Shaping a minibinder against a CRISPR-associated protein

The target is a CRISPR-associated protein from the Bacteroidota/Chlorobiota group: MLLNFSNHPSASWPENQIKIAQQWGVIQDLPFPPIDPTADEQEIDMLAQQYLSQILEINPNAVHVMGELTFSFKLIELLKSHGVTCIASTTSRNTQEMSDGTKVSKFEFVQFRSY

The starting binder has 64 residues: GEEGLSLEDRVVRLFRKLLRNFADMFDEDGDGYPSLDEYLDEYDPQITPRLRRRLKRAVREFRQ

Here is the predicted structure of the unmutated complex.
Amino acid sequence: MLLNFSNHPSASWPENQIKIAQQWGVIQDLPFPPIDPTADEQEIDMLAQQYLSQILEINPNAVHVMGELTFSFKLIELLKSHGVTCIASTTSRNTQEMSDGTKVSKFEFVQFRSY
Amino acid sequence: GEEGLSLEDRVVRLFRKLLRNFADMFDEDGDGYPSLDEYLDEYDPQITPRLRRRLKRAVREFRQ
Repeated sequence: MLLNFSNHPSASWPENQIKIAQQWGVIQDLPFPPIDPTADEQEIDMLAQQYLSQILEINPNAVHVMGELTFSFKLIELLKSHGVTCIASTTSRNTQEMSDGTKVSKFEFVQFRSY
Repeated sequence: GEEGLSLEDRVVRLFRKLLRNFADMFDEDGDGYPSLDEYLDEYDPQITPRLRRRLKRAVREFRQ
């Protein structure tokens, strides 16, 4: 099982991203919590410990983590110290000039990469 | 937390360690990859300006 811990639900992932992600098994989404920008260090640490306990209980093959950095990086350190594989999505910028001369940029999935 | 390190310091330290695997995700020259600013606007839009500047500095220093 791949646990998707991000604000991008797997139902919205492009088909190629889903196919590659399925190498870790079934994809399950875990909603990424909103992080209060005024939260102090102790609050971030407590939240990271709560999510660590939950994720260890789910026992995924890997966790896809993308979100607010202060909480995410604390959680990633904890997960890695317990032997849990943590991955991120990489994207490329694709800029297209439309027929009317406007430019549109999109970020397209490229690969998963380990933390 | 860790003694002697603020939360921001720990984030920057871990980010520098991760750059060996992730530096090519951030292309400040726009050469096909998102900038660090574009990444942060998507995933951590409420990041403090100081932390944003420190992470951008880390990318620049890594790339030389």

The site centres on a largely hydrophobic patch, the target's L69, T70, F73 and Y115, bordered by acidic E41, D45 and E77. The binder's first helix lies across it and reaches the target strands carrying T90 and R113, while its second helix and adjoining loops meet the target's H8, M66, E68 and F107. All structures and binding effects here are model predictions, and experiments might show something different. Each candidate is made from and compared with the reference, the best design so far, initially the starting binder.

What happens with D24→E/D44→V in the binder? Predicted affinity decreases sharply. In the reference, D24 forms a salt bridge with target R113, while D44 rests against target E68 and L69 and hydrogen-bonds to the L69 backbone. Valine cannot make that bond, but the candidate has no reliable modelled position, and either change could be responsible.

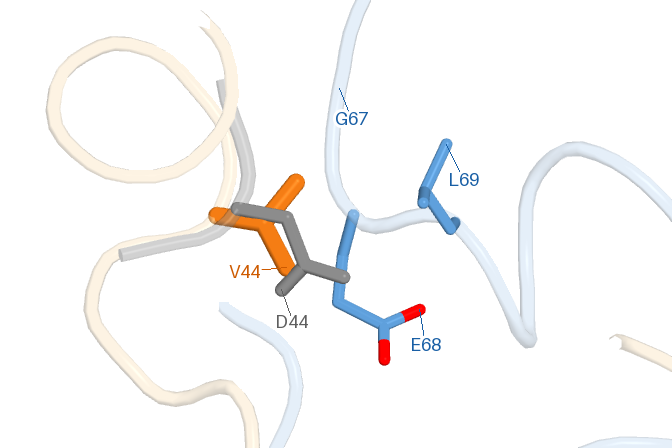
D44→V, with the old side chain gray, the new one orange, and target G67, E68 and L69 blue. The close-ups each come from a single predicted structure, whose polar contacts are dashed; the description keeps to bonds found in a majority of the models.

How does F22→Q fare in the first helix? It decreases predicted affinity. The phenylalanine ring nestles against target A88, R113 and Y115. Polar glutamine probably substitutes poorly for that packing, although its own contacts cannot be assigned with confidence.

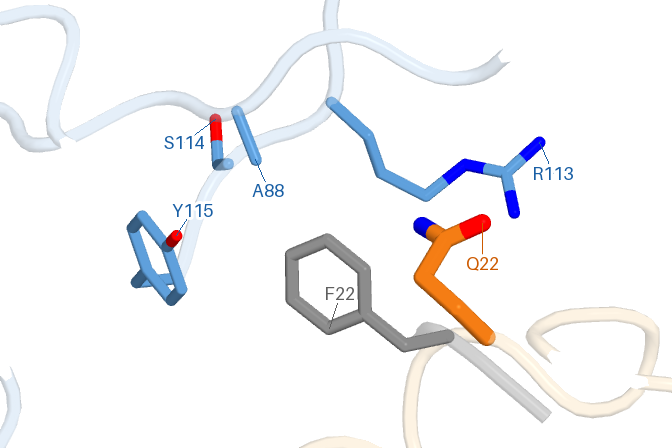
F22→Q laid onto the reference pose, with target A88, R113 and Y115.

And L5→K/N21→D, in the same helix? Predicted affinity decreases. L5 only grazes target E41, and N21 hydrogen-bonds through its backbone to target R113. Both changes add charge, but with the new arrangement uncertain, the contacts offer no explanation.

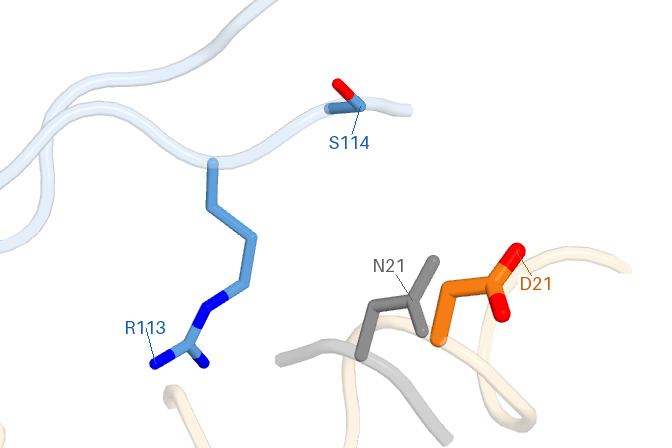
N21→D beside target R113 and S114.

What about two loop changes, P34→A/D44→E? The pair lowers predicted affinity and leaves the binder's placement in doubt. P34 lies against target F107, and D44 bonds to the backbone of target L69. Alanine offers less surface and glutamate holds its charge farther out, so either might disturb the fit.

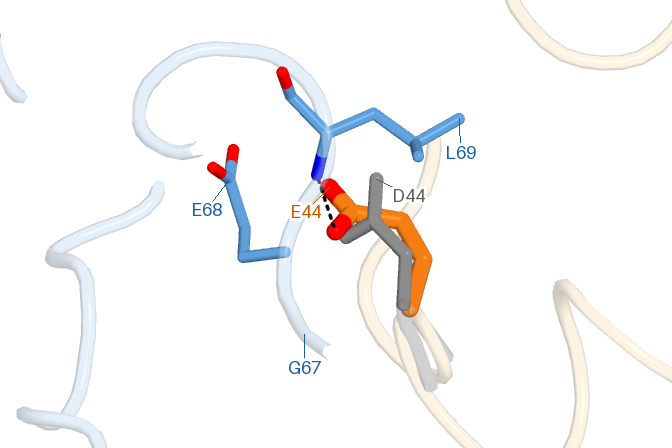
D44→E with target G67, E68 and L69.

Does R10→I, in the first helix, make a difference? Predicted affinity stays about the same. Arginine forms salt bridges with target E41 and D45 but sits near positive K74, whereas isoleucine simply leans on E41. New packing and relief from repulsion may offset the lost bridges. The reference keeps R10.

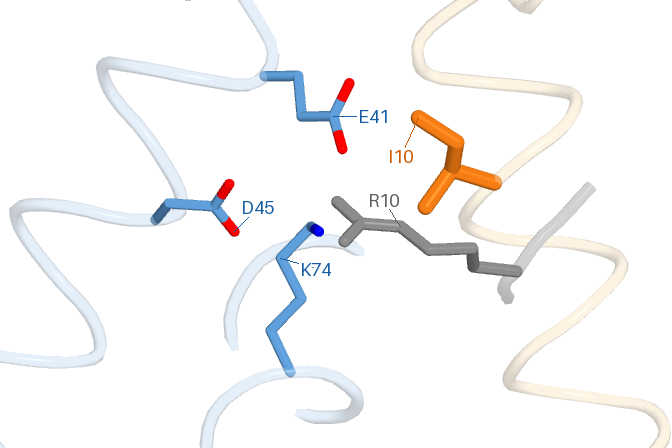
R10→I with target E41, D45 and K74.

What follows from N21→D/E42→Q? A decrease in predicted affinity. In the reference, the N21 backbone bonds to target R113, and E42, in the second helix, touches and hydrogen-bonds to target H8. Both changes alter charge while roughly preserving shape, but no dependable complex emerges, and their effects cannot be separated.

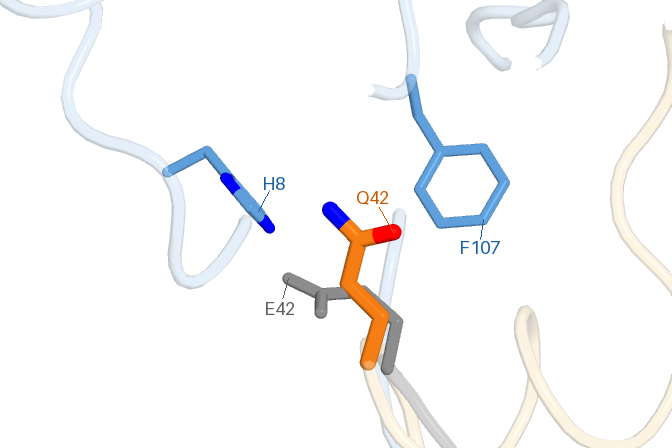
E42→Q near target H8 and F107.

What if a charge is reversed, with R10→E? There is little effect on predicted affinity, and the reference stands. The salt bridges to target E41 and D45 vanish, and glutamate sits near the similarly charged target E77. Since positive, hydrophobic and negative side chains fare alike, this position seems to contribute little overall.

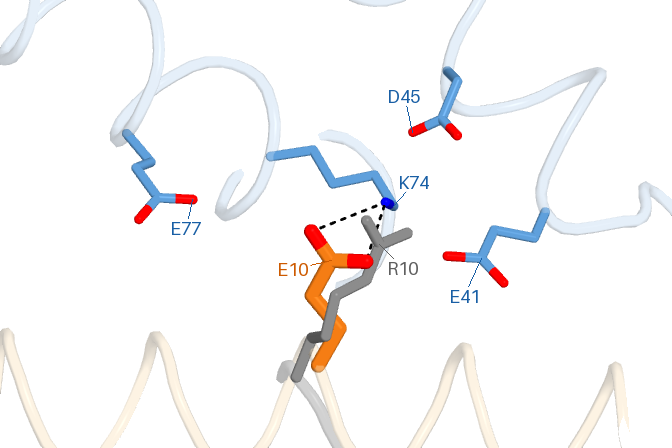
R10→E among target E41, D45, K74 and E77.

Where does Y43→F/D44→E lead? Predicted affinity decreases steeply. Y43, in the second helix, fits against target H8, M66 and G67 and hydrogen-bonds to H8. Phenylalanine lacks the hydroxyl for that bond, and glutamate lengthens the side chain holding the backbone of target L69. Disturbing two neighbouring bonds may be costly, though the model cannot place this candidate reliably.

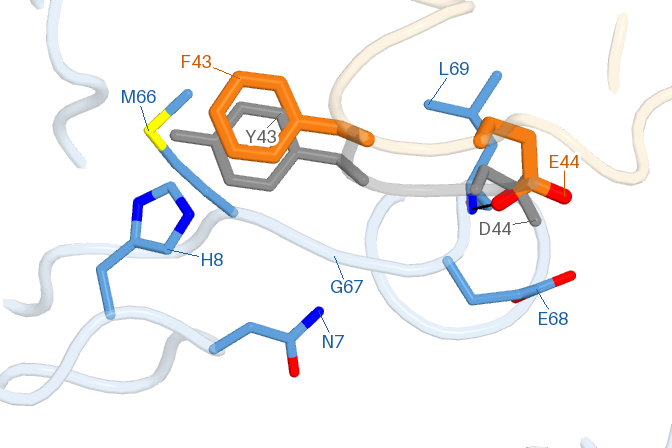
Y43→F/D44→E with target H8, M66, E68 and L69.

How about P34→T alone? Predicted affinity is essentially unchanged. Threonine keeps proline's contact with target F107. Nearby, target R93 gains packing from binder E38 but loses a hydrogen bond from the backbone of binder Y33, perhaps an even trade. The change is not carried forward.

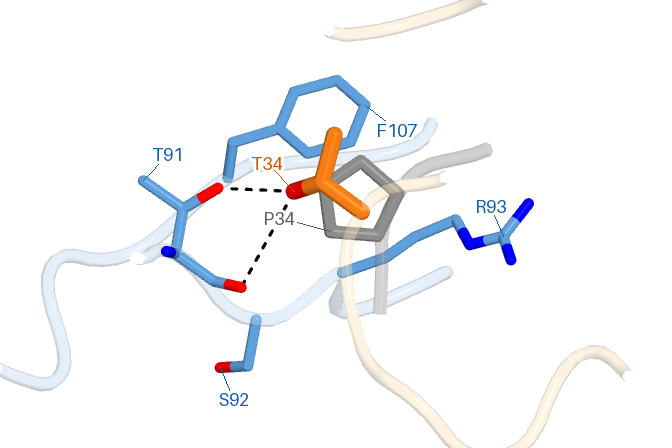
P34→T beside target S92, R93 and F107.

Does shifting a side-chain branch, with L40→I, matter? Predicted affinity holds steady. Leucine, in the second helix, presses on target L69, which isoleucine scarcely reaches, so this particular contact appears dispensable. The reference retains L40.

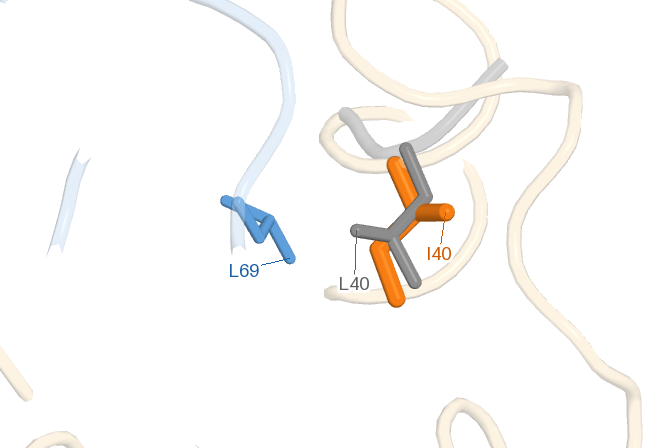
L40→I next to target L69.

What do Y39→W/D44→H do together? They decrease predicted affinity, and the binding geometry becomes unclear. Y39, in the second helix, sits against target M66, where tryptophan may be too bulky, and histidine may lose aspartate's bond to the backbone of target L69. Every candidate altering D44 has so far fared worse, but always with a second change.

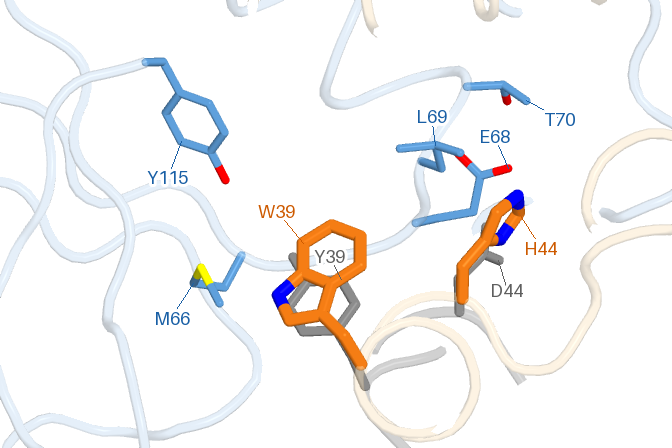
Y39→W/D44→H with target M66, E68 and L69.

And L18→D/D24→E, both in the first helix? The decrease in predicted affinity is large, with no trustworthy placement. L18 contacts target F73 and Y115, and D24 pairs with target R113. Burying a charge against aromatic rings is a plausible cause, although the longer acid at 24 may contribute.

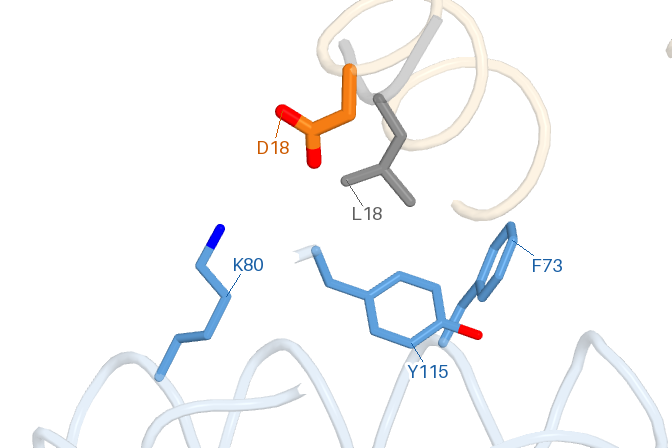
L18→D laid onto the reference pose, with target F73, K80 and Y115.

What does L18→Y do at that same spot? Predicted affinity increases greatly. Tyrosine keeps the contacts with target F73 and Y115, extends to I76 and hydrogen-bonds to E77. Binder K17 also gains a salt bridge with target E77, though near positive K80, and binder N21 gains a bond to the backbone of target S114. The ring probably covers the hydrophobic patch more fully while its hydroxyl suits the polar rim. This candidate becomes the reference.

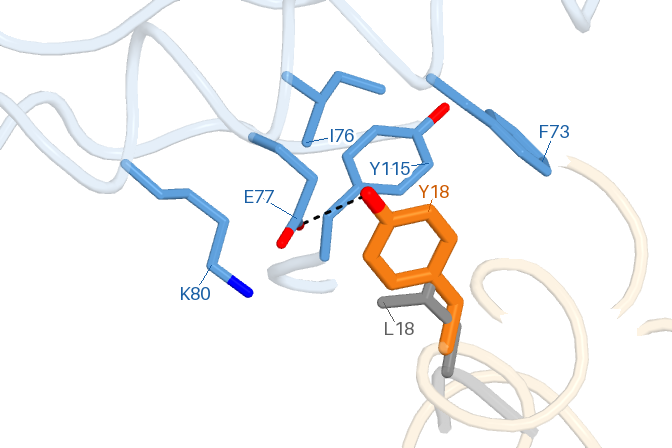
L18→Y with target F73, I76, E77 and Y115.

With Y18 in place, what comes of L14→Q/Y43→W? Predicted affinity remains much the same. Glutamine gives up leucine's contact with target E77 but still touches F73 and bonds to its backbone. Tryptophan stays against target H8 and M66 and keeps the backbone bond with E68, losing the H8 hydrogen bond and G67 contact. Binder K17 loses both its salt bridge and its proximity to target K80. Gains and losses may cancel, and neither change is kept.

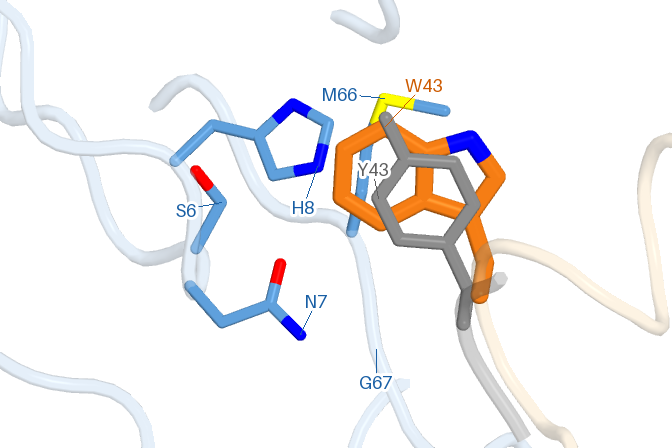
Y43→W with target H8, M66 and G67.

How does the first helix take F15→D? Predicted affinity decreases dramatically. F15 meets target F73, one aromatic ring against another. The new contacts are uncertain, but aspartate probably both removes this packing and puts a charge where water cannot easily stabilise it.

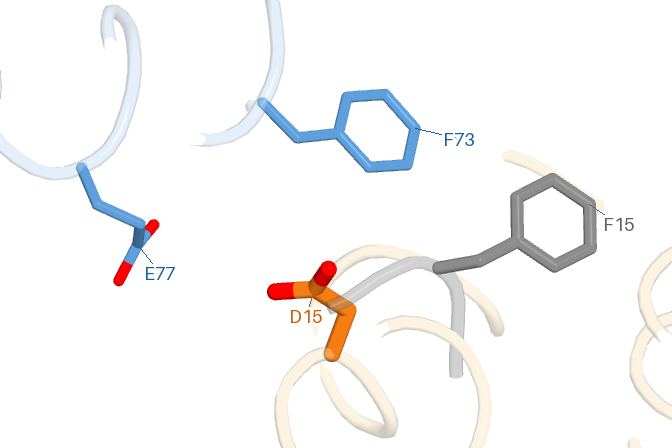
F15→D laid onto the reference pose, with target F73 and E77.

What about L55→Q, in the third helix? It brings a large decrease in predicted affinity and no convincing complex. L55 only brushes target L69, which hardly explains the result. Leucine may instead support the binder's own hydrophobic core, which glutamine would weaken.

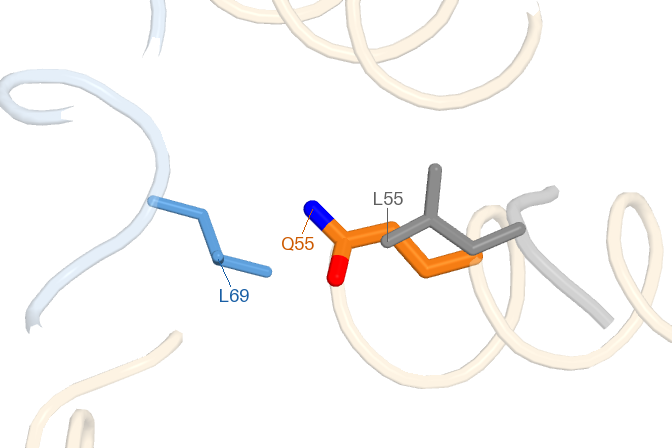
L55→Q near target L69.

What does one extra carbon do, in V11→I? Predicted affinity decreases. Valine, in the first helix, fits against target L69, T70 and F73, while isoleucine loses L69. Binder R10 also loses its packing against target E41 and its bridge to D45, and binder Q46 loses a bond to the backbone of target I35. The larger side chain may nudge the helix out of a snug fit.

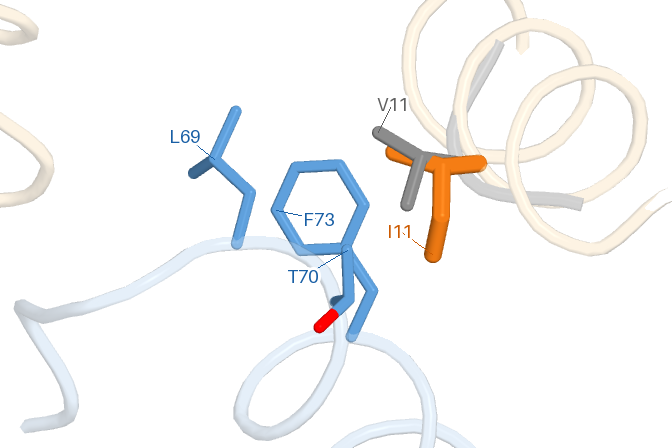
V11→I with target L69, T70 and F73.

What results from M25→Q/P34→I? Predicted affinity increases. Glutamine, in the first helix, keeps methionine's contact with target T90 and adds a hydrogen bond to the T91 backbone. In the loop, proline only skims target R93 in the current reference, whereas isoleucine settles against target S92 and F107. Binder F22 also gains contact with target T90. Either change, or both, may account for the gain, and both enter the reference.

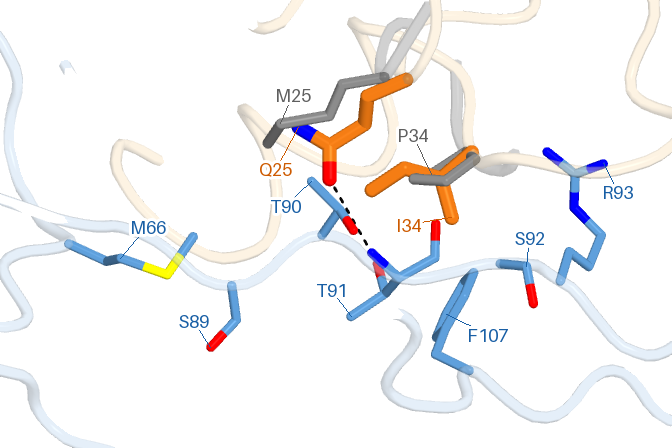
M25→Q/P34→I with target T90, T91, S92 and F107.

And if an amide is lengthened, with N21→Q? The result is a decrease in predicted affinity. The residue's backbone still bonds to target R113, but its side chain no longer bonds to the S114 backbone. Binder Q46 also loses its contacts with target I35 and E68. Asparagine's shorter reach seems to position the amide better.

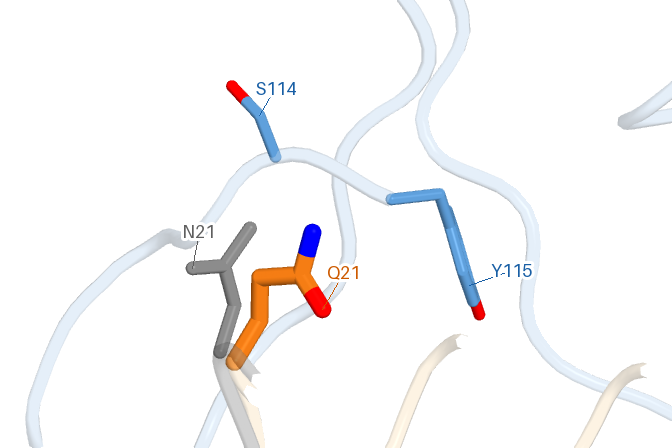
N21→Q beside target S114 and Y115.

The best design overall carries L18→Y/M25→Q/P34→I, with predicted affinity far above that of the start: GEEGLSLEDRVVRLFRKYLRNFADQFDEDGDGYISLDEYLDEYDPQITPRLRRRLKRAVREFRQ

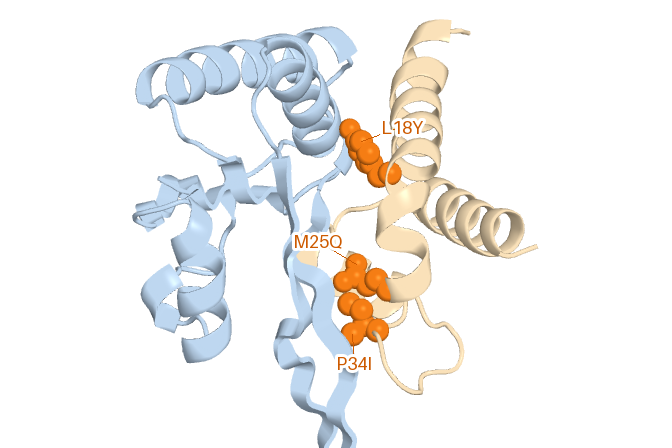
The final complex, with the target pale blue, the binder pale orange, and L18→Y/M25→Q/P34→I as orange spheres.

What, then, does this target want? The predictions favor a hydrophobic helix face over target F73 and Y115, with compact valine at binder position 11, phenylalanine at 15 and 22, and above all tyrosine at 18, which combines packing with a bond to target E77. Along the target strands they favor asparagine at binder position 21 and, as a pair, glutamine at 25 with isoleucine at 34. They also support keeping a large aromatic at 43 and aspartate at 44, although that evidence comes only from paired changes.

Binder position 10 tolerates varied chemistry, and 40 accepts isoleucine. The changes to avoid, by these predictions, are acids or amides in place of the binder's central phenylalanines, extra length at 11 or 21, and a polar replacement for L55, which matters despite hardly meeting the target.